Interviewer: The target is the FidL-like membrane protein from Klebsiella: MKKIKWLAFLLFFTGLPQQVNANANDKIVCEAKHSLYHGQFAIKATYRFIMNDNSGVILINGTAHLGPERYAISREVYFNYKRQSGDDYLLTSQRVYTNPIDTLPELLAQQHYPSFFLKENKKLNFLINSVNQTDYIISFVSTPLFYCNGE

The starting minibinder is: MPIIVIEATREQLIILAKILLKRLKKIKKKGKKGEFNIAIEFETPDGRYPIQGNIDEMIKQLEKILKELE

In silico complex, binder last:
Amino acid sequence: MKKIKWLAFLLFFTGLPQQVNANANDKIVCEAKHSLYHGQFAIKATYRFIMNDNSGVILINGTAHLGPERYAISREVYFNYKRQSGDDYLLTSQRVYTNPIDTLPELLAQQHYPSFFLKENKKLNFLINSVNQTDYIISFVSTPLFYCNGE
Amino acid sequence: MPIIVIEATREQLIILAKILLKRLKKIKKKGKKGEFNIAIEFETPDGRYPIQGNIDEMIKQLEKILKELE
């Protein structure tokens, strides 16, 4: 009896390392369009998410308006991430680069973006739901913010 | 009150509505209360579908959208 249990125990251990394919499906590359309107203020931007191997970048390109005033938005948010459970990801900003073409005043940016998008070493929880092999729904807090179209 | 506009196809709107509905029902089940200070508007080639109000109102609006589109 003990010898048979020992052999069955070895067979169970050979099944443990079946996680090899998880890394092939962990890469996220997608693009979403998103508009926000608040009084005379508006943002219309494209957000490109690139996440692989515990790091990534969000590329933000678009325009903002405050009444007749128009601003260009061109920013890059570099981050590290951990998958906490299921579809819940904790992102930590590492570097925020504001391209020279960006004209959005920082005060306006602070009023409309979480600090994760504006400053280094800021945490933000994201929910990232796979819709299919290429597309994702990406949100922070409890509401969907993006349908993110894959490549 | 801010308005978030999400551009979507009809098929994408169905998927977004299902996921948002699931999340709002989960929030309601946990007993968390509060009015959302954000309106959401789905913009599709076939029309605009606004969602706003408290949790119960948003759930009903999403259920109506799904019933109409599915």
């Amino acid at each position: 009896m003990k010898k048979i249990k020992w052999l069955a125990f070895l067979l169970f251990f050979t099944g443990l390392p079946q996680q090899v394919n998880a890394n092939a499906n962990d890469k996220i590359v997608c693009e979403a369009k998103h508009s926000l309107y608040h009084g005379q203020f508006a943002i219309k931007a494209t957000y490109r998410f690139i996440m692989n191997d515990n790091s990534g970048v969000i590329l933000i390109n678009g325009t903002a308006h405050l009444g007749p005033e128009r601003y260009a938005i061109s920013r890059e948010v570099y981050f590290n991430y951990k998958r906490q459970s299921g579809d819940d990801y904790l992102l930590t900003s590492q570097r925020v680069y504001t391209n020279p073409i960006d004209t959005l005043p920082e005060l306006l940016a602070q009023q409309h973006y979480p600090s994760f998008f504006l400053k280094e070493n800021k945490k933000l929880n994201f929910l990232i739901n796979s819709v299919n092999q290429t597309d994702y729904i990406i949100s922070f807090v409890s509401t969907p913010l993006f349908y993110c179209n894959g490549e | 009150m801010p308005i978030i506009v999400i551009e979507a196809t009809r098929e994408q709107l169905i998927i977004l509505a299902k996921i948002l509905l699931k999340r709002l029902k989960k929030i309601k089940k946990k007993g968390k209360k509060g009015e959302f200070n954000i309106a959401i508007e789905f913009e599709t080639p076939d029309g605009r579908y606004p969602i706003q109000g408290n949790i119960d109102e948003m759930i009903k609006q999403l259920e109506k959208i799904l019933k109409e589109l599915e």

All structures and binding outcomes here are computed, not measured.

The first mutant is I4S, in the binder's first strand, where isoleucine rests against target H34. Is it predicted to bind more strongly than the starting design?

Designer: Yes, and it becomes the reference, the design on which further substitutions are made. Serine hydrogen-bonds to target H34 and touches P144. A small polar side chain probably fits beside that histidine better than a branched hydrocarbon.

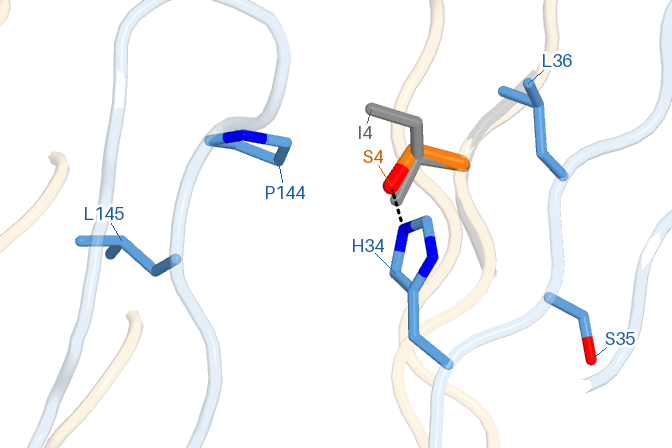
I4S, with the old side chain gray, the new one orange, and target H34, S35, L36, P144 and L145 blue. The close-ups each come from a single predicted structure, whose polar contacts are dashed; the text goes by what most predictions agree on, which may be fewer bonds.

Interviewer: In M1E/I27M/N37P, binder M1 only grazes target Y37 and H38, while helix residue I27 and loop residue N37 have no lasting contact. What do you anticipate?

Designer: Essentially no change in predicted binding, so the reference stays. The new residues engage the target no more than the old ones, which probably explains it.

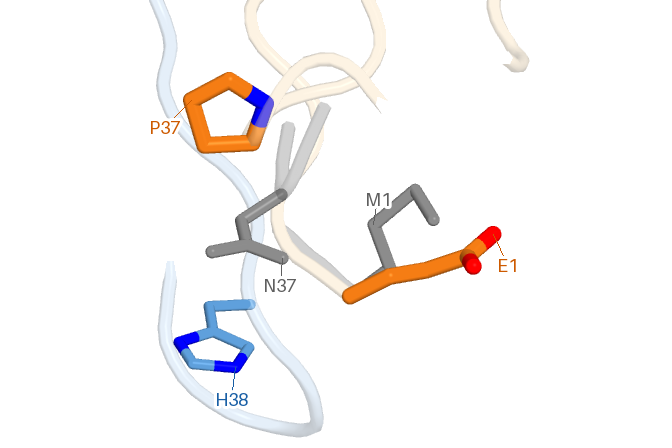
M1E and N37P, with target H38.

Interviewer: S4L/Q12T/R23W replaces that serine and two residues of the binder's first helix: Q12, which meets target Y147 and hydrogen-bonds to N149, and R23, which bonds to target N129 and S139. What happens to predicted affinity?

Designer: It falls sharply, and no reliable bound arrangement emerges. Lost hydrogen bonds and added bulk may both matter, but no single substitution can be blamed.

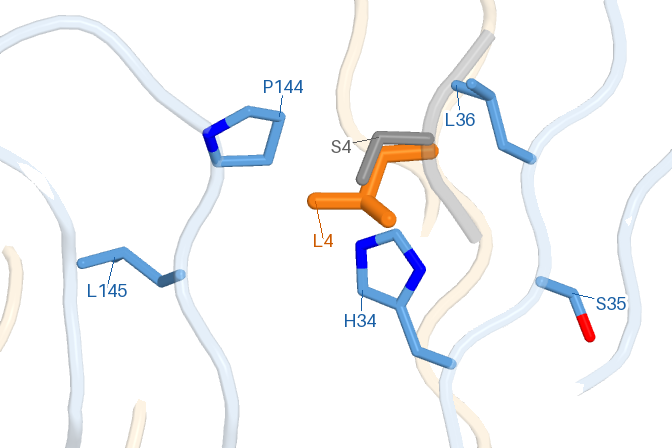
S4L, with target H34, L36 and P144.

Interviewer: K30R changes a binder helix residue with no stable target contact. Does predicted binding go down?

Designer: No, it stays level, and K30 is retained. Arginine keeps the positive charge and likewise finds no steady partner.

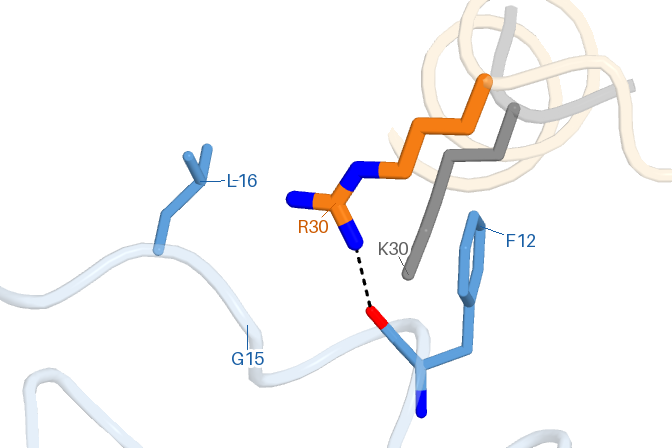
K30R, with the old binder overlaid on the new pose near target F12, G15 and L16.

Interviewer: I3L/Q12N/R23K alters binder I3, whose backbone pairs with target Y37, along with Q12 and R23, which bond to target N149, N129 and S139. Is this a stronger predicted binder than the reference?

Designer: No, much weaker. L3 and N12 preserve the old hydrogen bonds, but K23 only brushes target N129. The binder shifts, and its E7 leaves target K33. Lysine may be unable to reproduce arginine's forked hydrogen bonding, though that substitution is not isolated.

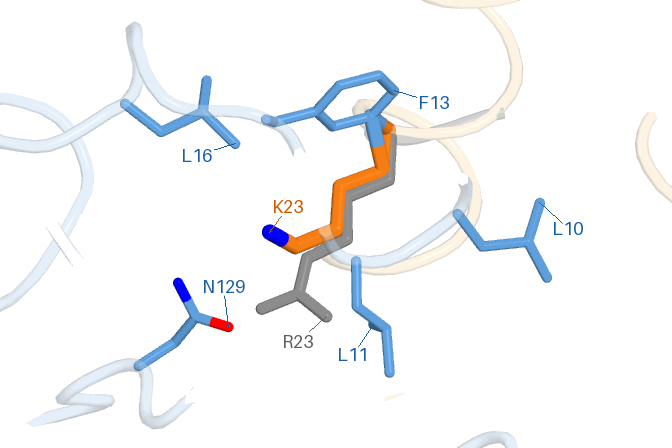
R23K, with the old binder overlaid on the new pose near target L10, L11, F13, L16 and N129.

Interviewer: K32E reverses a charge at a binder loop position without a steady target partner. What would you expect?

Designer: About the same modelled binding, so the reference stands. Glutamate also stays unengaged. Binder I6 gains contact with target P144, to no evident benefit.

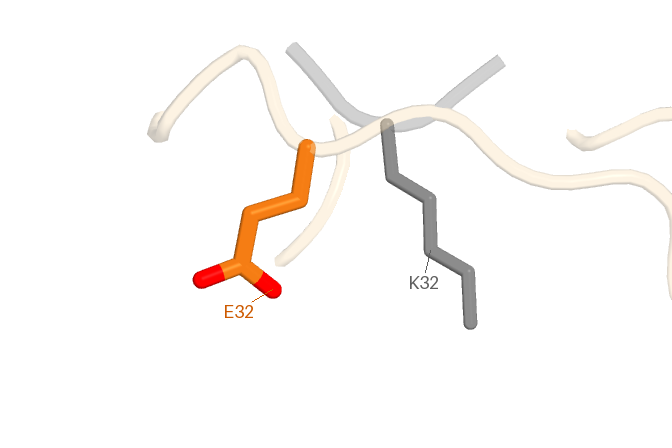
K32E, with no target residue near enough to draw.

Interviewer: In I6Q/I19F, binder strand residue I6 skims target H34, P144 and L145, and helix residue I19 leans on target I137. What does the pair do to predicted affinity?

Designer: It raises it, and both join the reference. Q6 hydrogen-bonds to the target backbone at K33 and Y147 and lies against F146 and Y147. F19 spreads over target N129, I137 and L145, although binder E7 loses target K33. The amide may satisfy exposed backbone groups while the ring covers more surface, but their contributions cannot be separated.

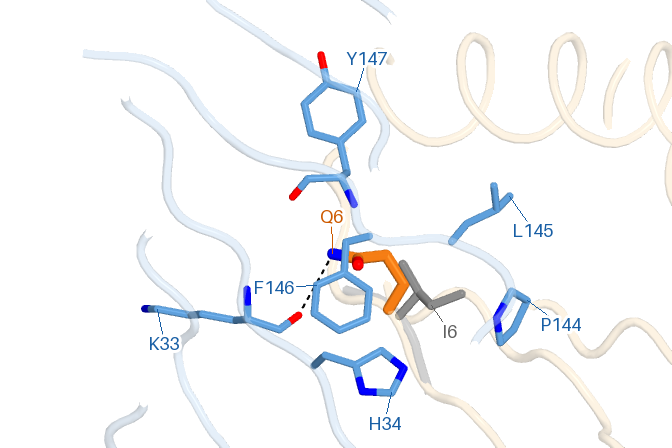
I6Q, with target K33, H34, F146 and Y147.

Interviewer: On this reference, binder K30 still lacks a lasting contact. Does K30R lower predicted binding?

Designer: No, it holds level and is not carried forward. Arginine again appears to sit outside the interface.

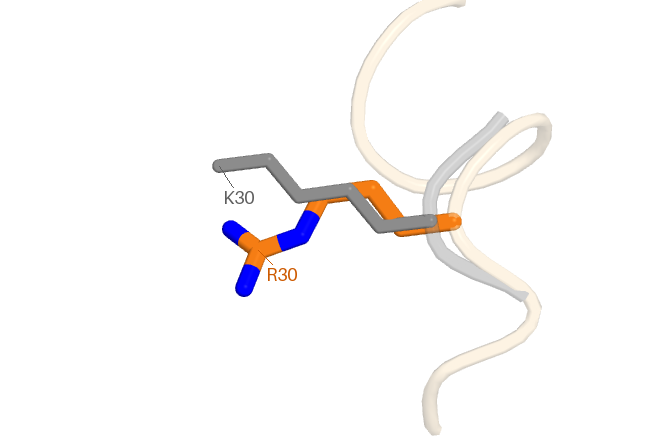
K30R, with no target residue within drawing distance.

Interviewer: Take Q12R/L20Y/I38M. In the binder's helix, Q12 meets target Y147 and N149, and L20 meets target L145. Its loop residue I38 grazes target L36, S142 and P144. Is the mutant predicted to be stronger?

Designer: Yes, far stronger, and it becomes the reference. R12 lies along target Y147 and N149. Y20 covers target T143, P144 and L145 and hydrogen-bonds to the L145 backbone, while M38 settles against target T143 and P144.

Elsewhere, binder Q6 trades target K33 and F146 for H34 and a backbone bond to L145, and binder R23 gains a bond to the target's S142 backbone. Fuller engagement of this target loop probably helps, though the credit belongs to the set.

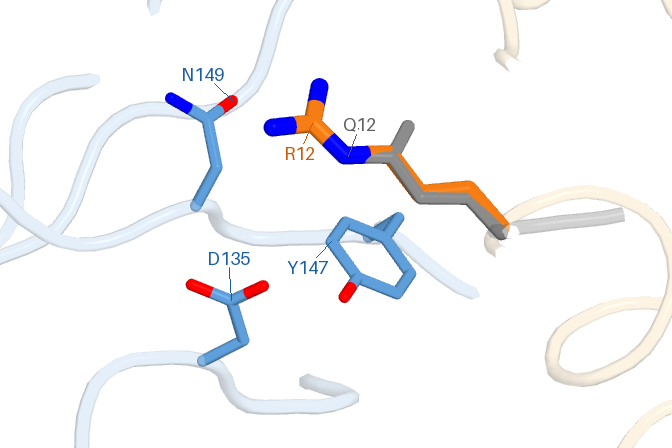
Q12R, with target D135, Y147 and N149.

Interviewer: L16V/Y20F changes that tyrosine and binder helix residue L16, which rests on target I137 and Y147. What do you anticipate?

Designer: A large predicted decline. V16 loses target I137, and F20 keeps only its packing against target L145, without the hydrogen bond. Binder R23, F36 and M38 also lose contacts with the target loop. Both valine's shorter reach and the missing hydroxyl could contribute.

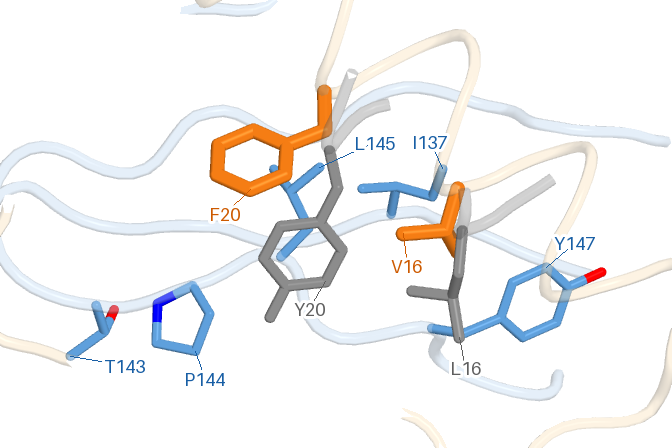
L16V and Y20F, with target I137, T143, P144, L145 and Y147.

Interviewer: Binder S4 hydrogen-bonds to target H34. What does S4N alone do to computed affinity?

Designer: It reduces it greatly. Asparagine keeps that bond and touches target P144, but binder Q6 loses target H34 and its bond to Y147, and binder Y20 loses target T143. The larger side chain seems to disturb its neighbours.

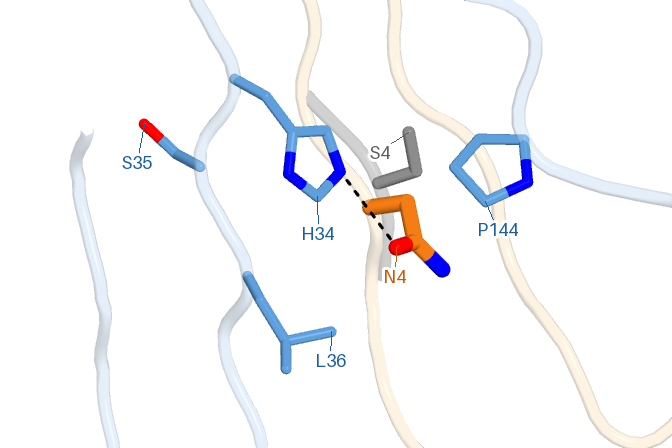
S4N, with target H34, S35, L36 and P144.

Interviewer: In Q6E/R23V, binder Q6 bonds to the target backbone at L145 and Y147, and R23 to target S139 and the S142 backbone. Does predicted binding drop?

Designer: Yes, steeply, with no dependable pose. Glutamate cannot donate hydrogen bonds as glutamine does, and valine lacks arginine's reach and polar tip. Either loss might be responsible.

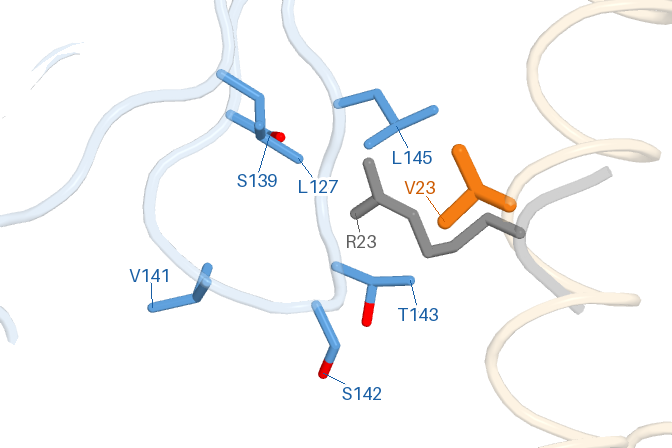
R23V, overlaid on the earlier design's pose, with target L127, S139 and S142.

Interviewer: S4M/F19Y replaces the serine bonded to target H34 and the phenylalanine against target N129 and I137. Is it modelled as stronger than the reference?

Designer: No, far weaker. M4 contacts target H34, L36 and P144, and Y19 adds target L145. However, binder Q6 loses target H34 and its Y147 bond, and binder R12 loses target N149. The resemblance to S4N suggests crowding at position 4, without clearing the tyrosine.

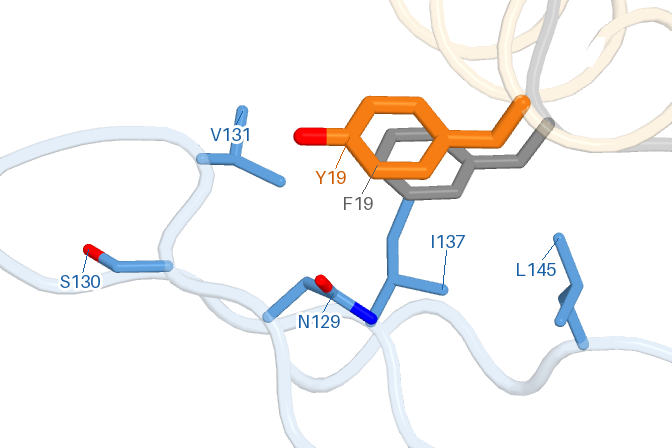
F19Y, with target N129, V131, I137 and L145.

Interviewer: In Y20L/I27N/M38Y, binder Y20 spans target T143 to L145, I27 brushes target S142, and M38 meets target T143 and P144. What would you expect?

Designer: Much poorer predicted binding. L20 touches only target L145, N27 has no steady partner, and Y38 adds target L36. Binder Q6 and R23 lose their bonds to target Y147 and S142, respectively. Removing Y20's ring and hydrogen bond is a plausible cause, though it is not isolated.

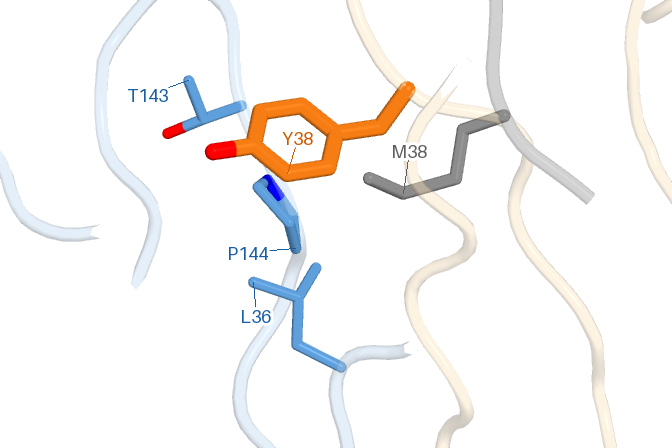
M38Y, with target L36, T143 and P144.

Interviewer: Binder V5 pairs with the backbone of target S35 and touches Y37, while R12 lies on target Y147 and N149. How does V5Y/R12Y affect predicted affinity?

Designer: It cuts it severely, and the binder cannot be placed with confidence. The rings may be too bulky, but there are no trustworthy contacts to explain the result.

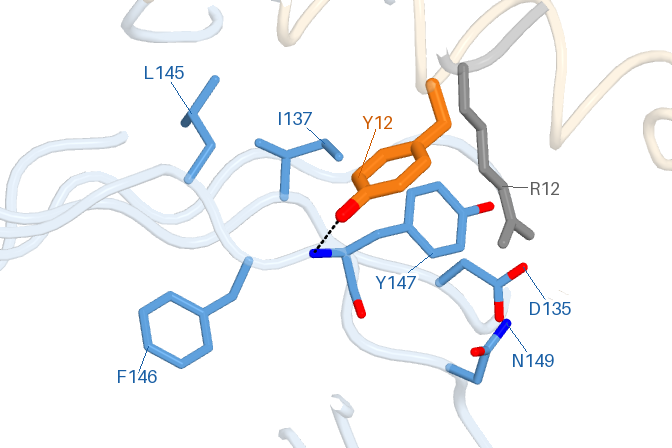
R12Y, with target D135, Y147 and N149.

Interviewer: R12E/I15A/F19Y runs along the binder's helix, where R12 meets target Y147 and N149, I15 meets target V131 and Y147, and F19 meets target N129 and I137. Does modelled binding go down?

Designer: Yes, a long way. E12 and Y19 hydrogen-bond to target N149 and N129, respectively, but A15 hardly reaches the target, and binder Q6 and Y20 lose contacts. Lost hydrophobic packing may outweigh the new bonds, and a negative charge near target D135 could also hurt.

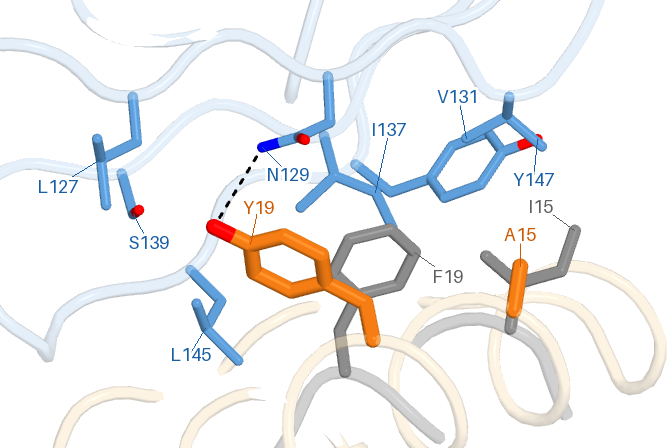
F19Y and I15A, with target N129, V131, I137 and Y147.

Interviewer: P2A/S4D/V5F changes binder loop residue P2, against target H38, plus S4, bonded to target H34, and V5, beside target S35 and Y37. Is it predicted to bind more tightly?

Designer: No, much more weakly. Those contacts survive, and D4 even adds a bond to the target's L145 backbone. Yet binder Q6 loses target H34 and its Y147 bond, and binder R12 loses target N149. Local gains apparently come at the neighbours' expense.

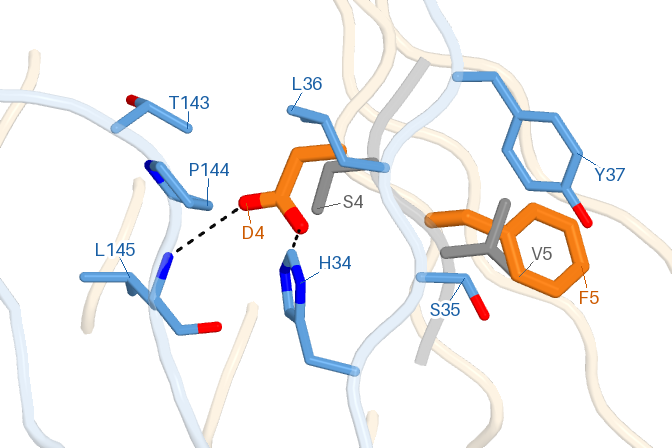
S4D and V5F, with target H34, S35, Y37, P144 and L145.

Interviewer: In M1L/F19D, binder M1 skims target Y37 and H38, and F19 covers target N129 and I137. What do you anticipate?

Designer: A steep predicted decline. L1 remains peripheral, while D19 keeps only target I137, and binder Q6 and Y20 lose bonds to the target backbone. A charge against that hydrophobic surface is the likelier cause.

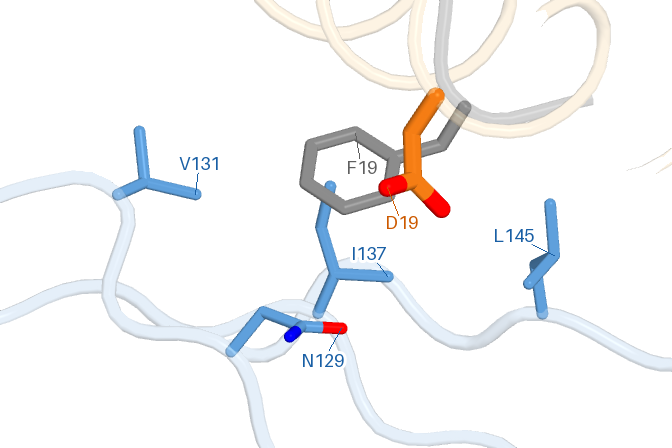
F19D, with target N129, V131, I137 and L145.

Interviewer: What does S4D by itself, replacing the serine bonded to target H34, do to predicted affinity?

Designer: It lowers it greatly. Aspartate bonds to target H34 and touches P144, but binder Q6 and R12 lose the same contacts as in P2A/S4D/V5F. Since asparagine also fares badly, serine's small size probably matters beyond its hydrogen bond.

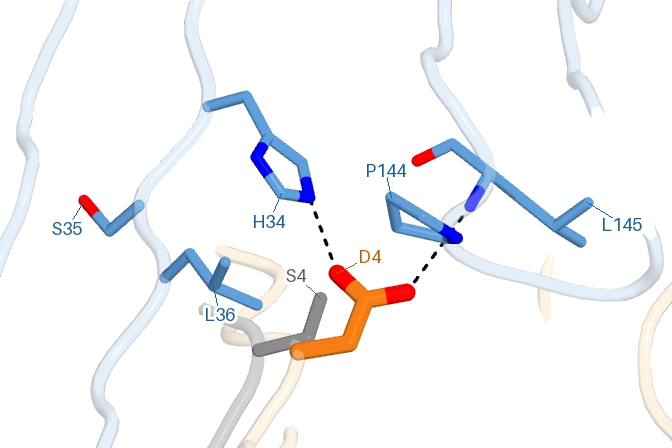
S4D, with target H34, L36, P144 and L145.

Interviewer: Which design is best overall?

Designer: The one carrying I4S/I6Q/Q12R/I19F/L20Y/I38M. It is predicted to bind far better than the start, with a confidently modelled interface: MPISVQEATRERLIILAKFYLKRLKKIKKKGKKGEFNMAIEFETPDGRYPIQGNIDEMIKQLEKILKELE

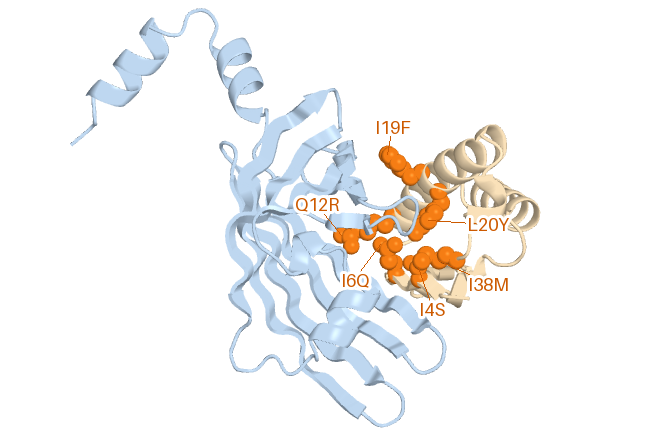
The final complex, with the target pale blue, the binder pale orange, and side chains that differ from the start as orange spheres.

Interviewer: What does this target want from a binder?

Designer: The predictions favor a binder strand whose positions 3 and 5 pair with the backbone of target Y37 and S35. On that strand they favor a small serine at 4, beside target H34, and a glutamine at 6 that reaches the target backbone at L145 and Y147.

On the binder's helix, they favor arginine at 12 and hydrophobic side chains at 15, 16 and 19, covering target V131, I137 and Y147. Binder Y20, R23 and M38 hold the target loop from S142 to L145 through packing and backbone hydrogen bonds. Only the preference at position 4 rests on single substitutions; the others are inferred from combinations and contacts.

The predictions argue against larger residues at 4, shortened hydrophobic side chains on the helix, acids at 6, 12 or 19, and replacing Y20 or R23. Substitutions at peripheral binder positions such as 30 and 32 change little, and a new contact seems to offer no benefit when it displaces the hydrogen bonds around it.